# Designing a minibinder against a protein-tyrosine-phosphatase

The target is a protein-tyrosine-phosphatase from Gammaproteobacteria.

Target sequence: MKLLFVCLGNICRSPSAEAIYRSAFQSEGVTLDSAGTGSWHIGKAPDSRMLATLASHGVDASDLRARQFTAADFVQHDLIIVMDEQNRRDVERLRPAGDHTPVRLLLSYSNEYSGDVIDPYYEAQDGFELCFAQIQSGCSGLWEQIKQ

Starting binder: GLSRRERRRREREEMLEKLMEKHPEAVGQLSPESVEEVEEQYMKHAHEVESVEEAEEMFRWFIKMGRIEDERERARRGGRRRR

Computed backbone of the complex, before any changes:
Amino acid sequence: MKLLFVCLGNICRSPSAEAIYRSAFQSEGVTLDSAGTGSWHIGKAPDSRMLATLASHGVDASDLRARQFTAADFVQHDLIIVMDEQNRRDVERLRPAGDHTPVRLLLSYSNEYSGDVIDPYYEAQDGFELCFAQIQSGCSGLWEQIKQ
Amino acid sequence: GLSRRERRRREREEMLEKLMEKHPEAVGQLSPESVEEVEEQYMKHAHEVESVEEAEEMFRWFIKMGRIEDERERARRGGRRRR
């Protein structure tokens, strides 16, 4: 199973999802990656505020670097997990003709949250903690579904 | 006077206006719906960029996404007219 987590910038939400899943739910036969639909953060480490939040929960994302989502990602992955509805629209605009790779909202796997993962970039520290909680909940439900 | 938040928002609005004026052909080729989306997405994410160069790259990205959407919409309408 090749999982790809996608958001706009690939510095807050999607690298957090990769790191959280890697830390708590990684199993044999699952390959993880993340990417961003936008290009202005390519090569950057995750946002320092998000790194601090992740680290306070024992999750290390400091090795991850932003990269751009491309049409090739549809072919190279089995499931694309997006953080919000706009991410879904942006990803769908890039889908190659004839491709059927599923694109799903992360929180569709959560039994505690629904809708969009909050974009913490504009928020105070509480926004980063909420973002973490949402992502962890979605990743937990995703893992439950995949391990079967 | 404007609050700190209101001042920052106004500064970002002014930058968006400058970027729109700098790229009149690219903007003019977009549908009205896509221009509105570019403006919305830029303002939503303007906090993510710290330099004029990054702001312009983000703006050009949203323009590109608008062009792709307009081209896909034309293809969908053209496909529907074929029988």
């Amino acid at each position: 199973m090749k999982l790809l987590f996608v958001c706009l910038g690939n510095i807050c939400r999607s690298p957090s999802a990769e790191a959280i899943y890697r830390s708590a739910f990684q199993s044999e036969g699952v390959t993880l990656d993340s990417a961003g639909t936008g290009s202005w953060h390519i090569g950057k480490a995750p946002d320092s505020r998000m790194l601090a939040t992740l680290a306070s929960h024992g999750v290390d994302a400091s090795d991850l670097r932003a990269r751009q989502f491309t049409a090739a990602d549809f072919v190279q992955h089995d499931l694309i997990i997006v953080m919000d509805e706009q991410n879904r629209r942006d990803v769908e605009r890039l889908r190659p003709a004839g491709d059927h790779t599923p694109v799903r909202l992360l929180l569709s796997y959560s039994n505690e949250y629904s809708g969009d993962v909050i974009d913490p970039y504009y928020e105070a520290q509480d926004g980063f903690e909420l973002c973490f909680a949402q992502i962890q909940s979605g990743c937990s439900g995703l893992w439950e579904q995949i391990k079967q | 006077g404007l609050s700190r938040r209101e001042r920052r928002r106004r500064e970002r609005e002014e930058m968006l206006e400058k970027l729109m004026e700098k790229h009149p052909e690219a903007v003019g080729q977009l549908s009205p719906e896509s221009v509105e989306e570019v403006e919305e997405q830029y303002m939503k994410h303007a906090h993510e960029v710290e330099s004029v160069e990054e702001a312009e790259e983000m703006f050009r990205w949203f323009i590109k996404m608008g062009r792709i959407e307009d081209e896909r919409e034309r293809a969908r309408r053209g496909g529907r007219r074929r029988r």

All structures and binding effects here are predictions; none has been measured.

## Around the target's W40

The first design is M58->N, replacing a helix 4 methionine that rests against the target's W40. The change is predicted to hurt binding. The variant has no reliable docking, probably because a short, polar amide is a poor cover for an indole ring.

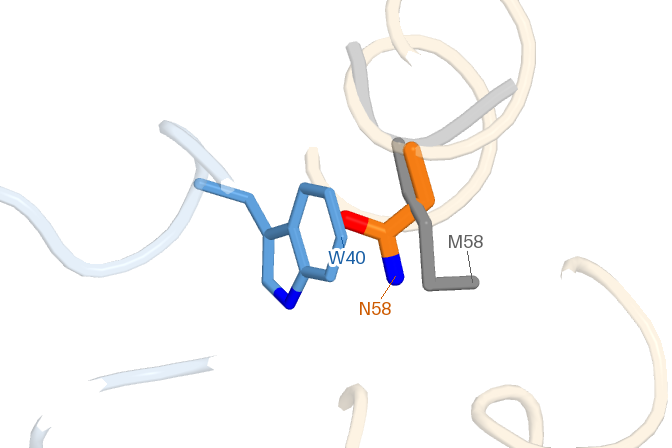
M58->N overlaid on the earlier design's pose, with the old side chain gray, the new one orange and the target's W40 blue. Dashes in these pictures mark polar contacts in a single prediction; the text goes by what most predictions agree on, which may be fewer bonds.

W61->F alters a helix 4 tryptophan lying against the target's T37, G38 and W40. Applied to this binder, it yields tighter predicted binding, and this becomes the working design. F61 keeps those partners and adds the target's L8, while binder E54 gains contact with W40 and binder F62 loses it. The smaller ring may simply seat better.

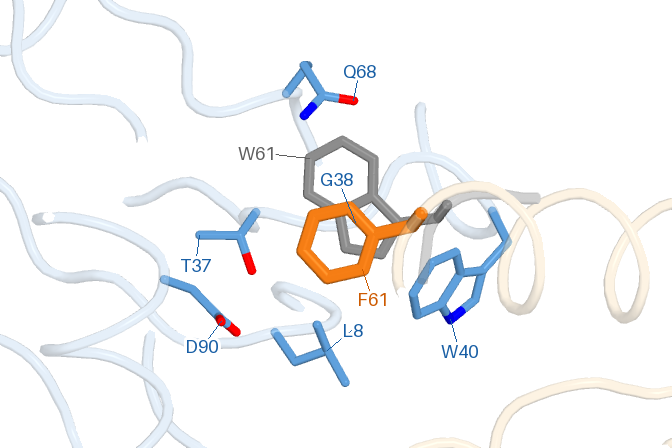
W61->F with the target's L8, T37, G38, W40, Q68 and D90.

## Helix 3 and the neighboring face of helix 4

E40->R reverses the charge of a helix 3 residue with no lasting target contact. Grafting it onto the working design loosens the predicted grip. The arginine finds no partner either, so the contacts don't explain the loss.

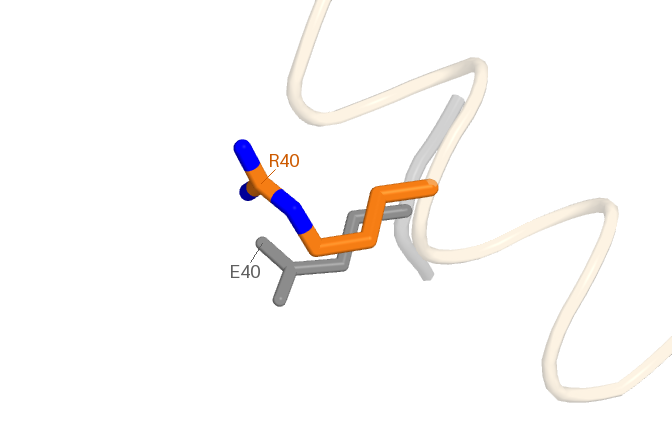
E40->R, with no target residue near enough to draw.

E37->L removes a helix 3 glutamate that only grazes the target's Q86 in the working design. Weaker binding is computed, with no dependable placement. In the starting model E37 forms a salt bridge with the target's R93, so leucine may give up a useful charge.

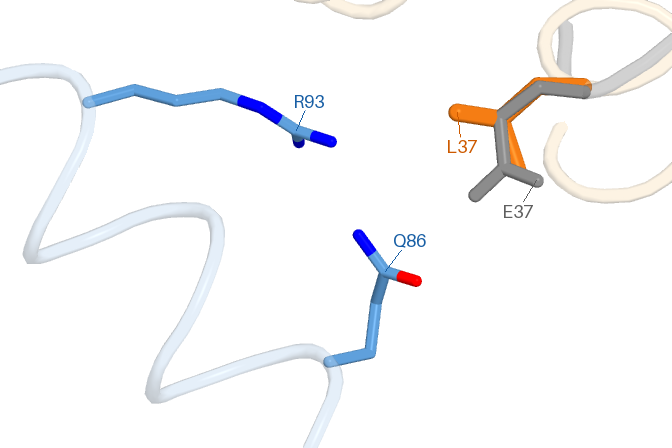
E37->L beside the target's Q86 and R93.

F61->H swaps the ring that sits against the target's L8, T37, G38 and W40. The change is expected to hurt binding, and the docking becomes uncertain. Histidine is aromatic too, but probably too polar for this spot.

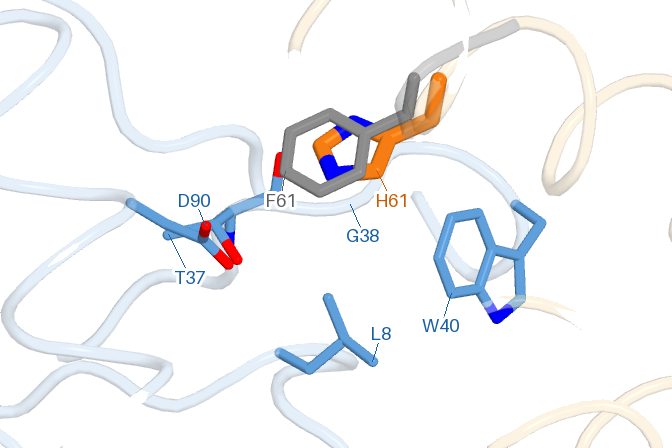
F61->H among the target's L8, T37, G38, W40 and D90.

E48->D shortens a helix 3 acid that makes a backbone hydrogen bond with the target's H41 and sits near the like-charged D119. It yields a binder predicted to be about equivalent, so E48 stays. Aspartate keeps both relationships, though binder M65 loses the target's L94. Side-chain length seems to matter little here.

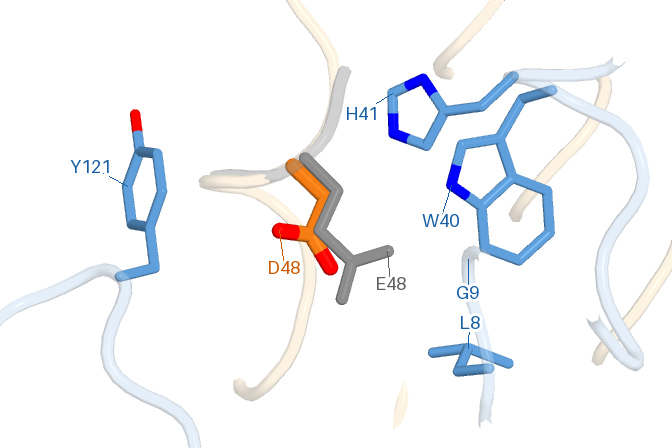
E48->D with the target's L8, G9, W40, H41 and Y121.

## Helix 1 and the near end of helix 4

The next design pairs R5->F, in helix 1 and just brushing the target's Y122, with M58->T at the W40 contact. Grafting both on greatly loosens the predicted grip, leaving no trustworthy complex. Losing the methionine is a plausible cause, given M58->N, but the two effects can't be separated.

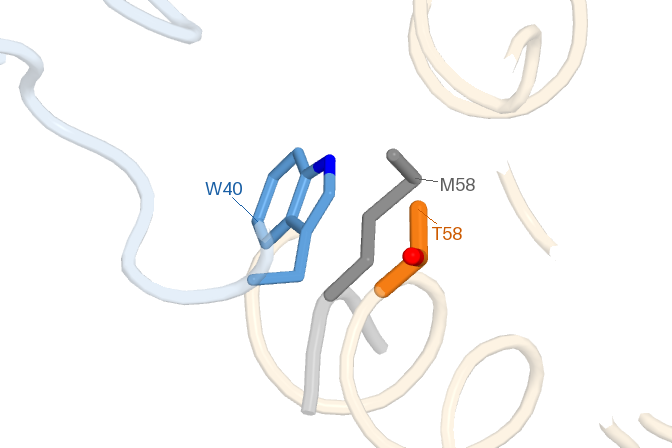
M58->T next to the target's W40.

V52->E puts an acid early in helix 4, where valine has no persistent target contact. Computed binding is essentially unaltered, and the mutation is not kept. Glutamate also stays clear of the target, which probably explains the tolerance.

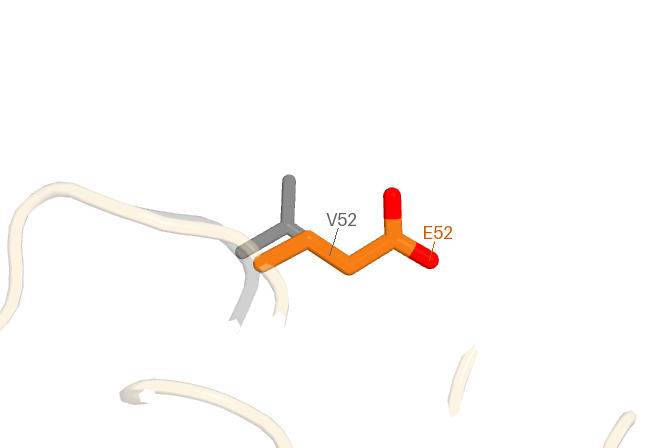
V52->E, with no target residue within drawing range.

R12->Y changes a helix 1 arginine that skims the target's Y121 and Y122, and M58->E comes with it at the W40 contact. The pair is predicted to hurt binding badly, and no convincing arrangement emerges. Burying a carboxylate against tryptophan could be costly, although the new tyrosine may also contribute.

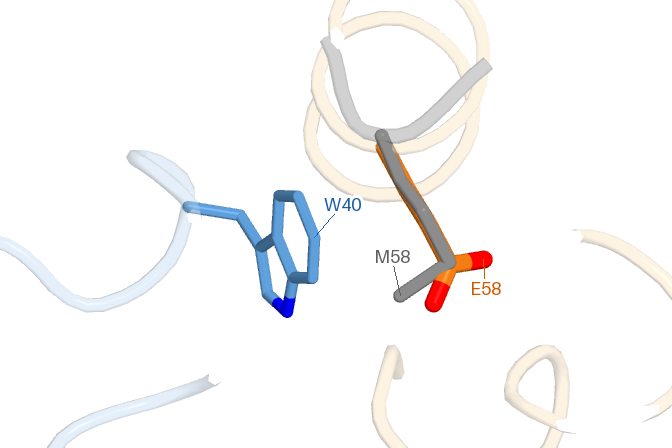
M58->E next to the target's W40.

R12->K changes that lightly engaged arginine alone. The resulting binder is modelled as about equivalent, so R12 stays. Lysine loses the faint tyrosine contacts, suggesting they add little. Elsewhere, binder K44 gains a backbone hydrogen bond with the target's Y122, binder R72 meets R93, and binder E57 leaves W40.

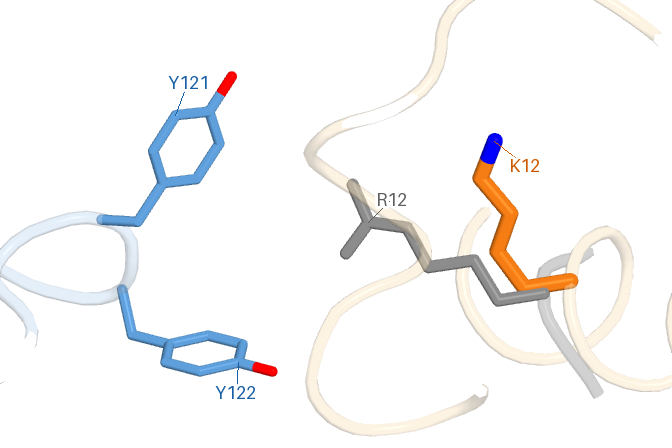
R12->K near the target's Y121 and Y122.

## The target's R93, D119 and W40 surroundings

I68->T replaces a helix 4 isoleucine that leans on the target's R93. Grafting it on sharply loosens the predicted grip, and the binder has no well-defined placement. Arginine has a greasy stem below its charged tip, which a small, hydroxyl-bearing residue probably covers poorly.

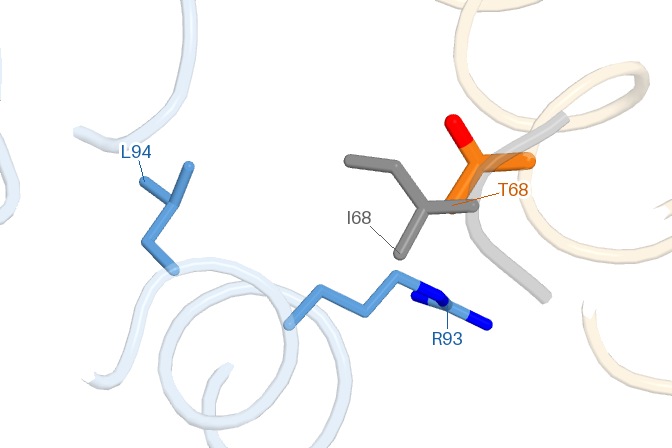
I68->T beside the target's R93 and L94.

E48->K reverses the charge at the position that bonds through the backbone to the target's H41 and lies near D119. Computed binding is weaker, without a reliable docking. The contacts don't explain this, since lysine should relieve repulsion from D119. A nearby like charge is evidently not enough reason to flip a residue.

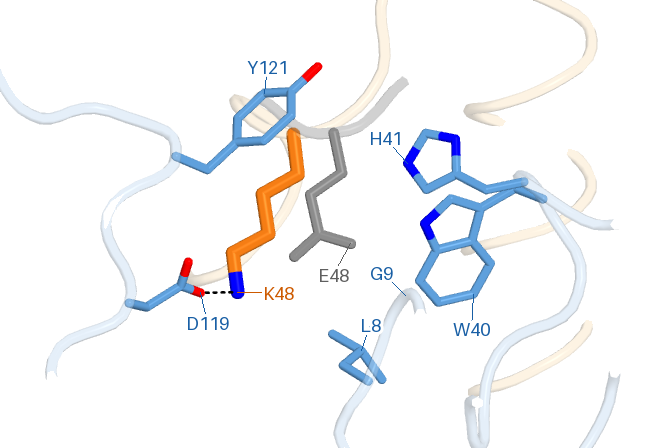
E48->K with the target's L8, G9, W40, H41, D119 and Y121.

K44->V changes a binder helix 3 lysine with no stable contact in the working design, while F61->I removes the ring against the target's L8, T37, G38 and W40. Together they are predicted to hurt binding severely, leaving the complex uncertain. Isoleucine may lack the flat face this patch suits, but valine's share is unknown.

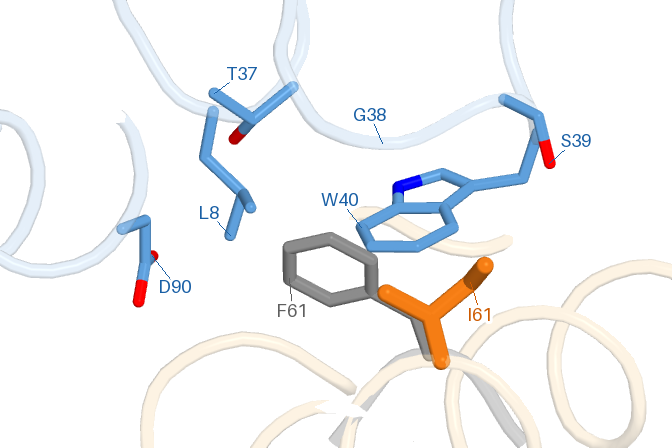
F61->I overlaid on the earlier design's pose, with the target's L8, T37, G38, S39, W40 and D90.

## Along the target helix carrying Q86, D90 and R93

I68->V trims one carbon from the side chain against the target's R93. Applied to this binder, it yields looser predicted binding. Valine still reaches R93, and the loss is milder than with threonine, suggesting that both bulk and hydrophobicity count.

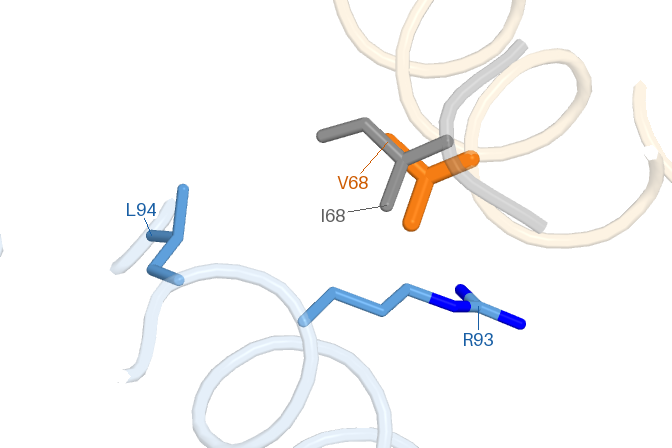
I68->V beside the target's R93 and L94.

M58->A cuts back the W40 contact, and R72->E reverses a helix 4 charge close to the target's positive R93. Grafting both on greatly loosens the predicted grip, with no credible docking. Any benefit from the acid could be hidden by the loss of methionine; this design can't tell us.

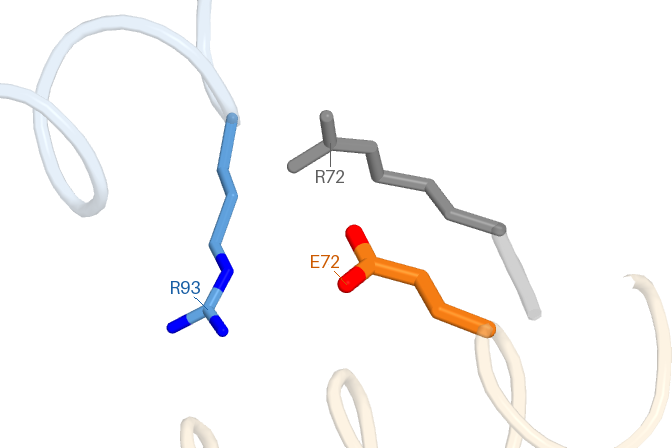
R72->E near the target's R93.

E13->Q neutralizes a helix 1 residue that has no regular target contact, and Q41->R changes a helix 3 glutamine resting on the target's Q86. Much tighter binding is computed, and the pair joins F61 in the working design. Q13 stays unengaged. R41 keeps Q86 and forms a salt bridge with the target's D90, despite the positive R93 nearby. Binder K44 now touches the target's Y122, and F61 reaches D90. The salt bridge is an appealing explanation, but neither mutation is tested alone.

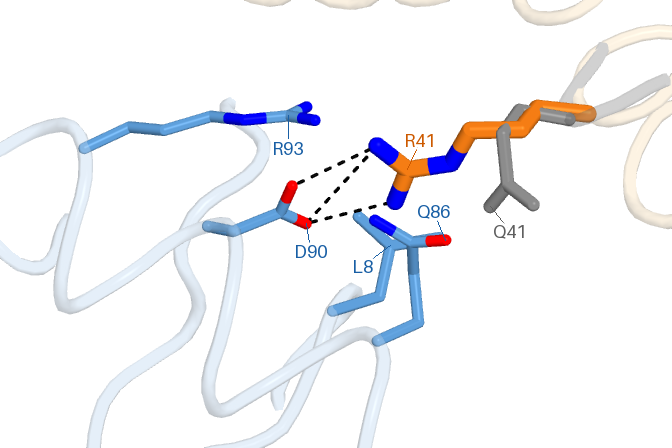
Q41->R with the target's L8, Q86, D90 and R93.

R72->Y removes the binder's positive charge near the target's R93. The change is predicted to hurt binding and is dropped. Tyrosine makes no lasting contact, and binder K44 loses the target's Y122. In the starting model R72 hydrogen-bonds to the backbone of the target's R93 and R95, so it may offer more than its charge suggests.

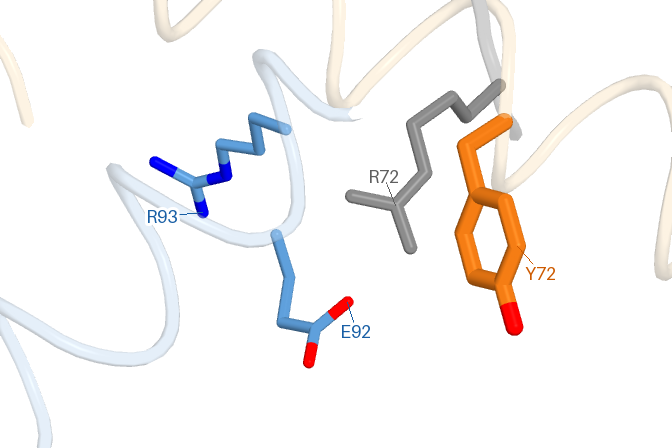
R72->Y near the target's E92 and R93.

## What this target wants from a binder

The best design carries E13->Q, Q41->R and W61->F. It has a confidently modelled interface and is predicted to bind far better than the start.

Final binder: GLSRRERRRRERQEMLEKLMEKHPEAVGQLSPESVEEVEERYMKHAHEVESVEEAEEMFRFFIKMGRIEDERERARRGGRRRR

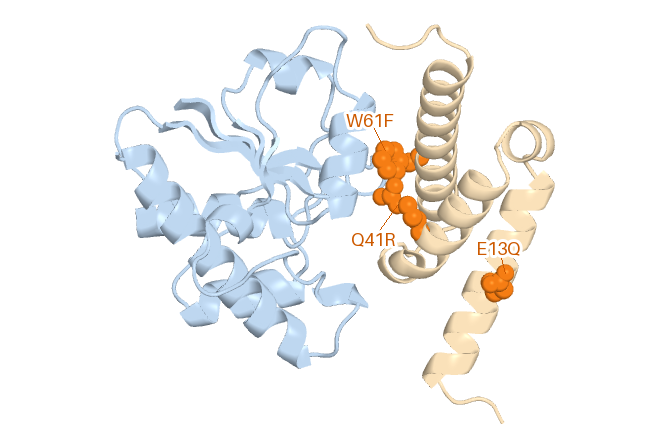
The final complex, with the target pale blue, the binder pale orange and side chains that differ from the start as orange spheres.

The predictions favor nonpolar side chains along binder helix 4. Position 61 does best with phenylalanine, against the target's L8, T37 and W40, ahead of tryptophan or histidine. Methionine at 58 covers W40, and every design replacing it fares worse, though only asparagine is tried alone. Position 68 favors the full bulk of isoleucine against R93.

Around that core, the models favor E37, which pairs with the target's R93, and R41, which pairs with D90 and arrives together with Q13. They also favor an acid over lysine at 48, glutamate over arginine at 40, and arginine over tyrosine at 72. Binder H45 on L8, H47 on Y121 and Y122, and M65 and E69 on R93 also build the interface but are never varied.

On these predictions, avoid shrinking the nonpolar contacts or making them polar, and don't assume that removing a like charge will help.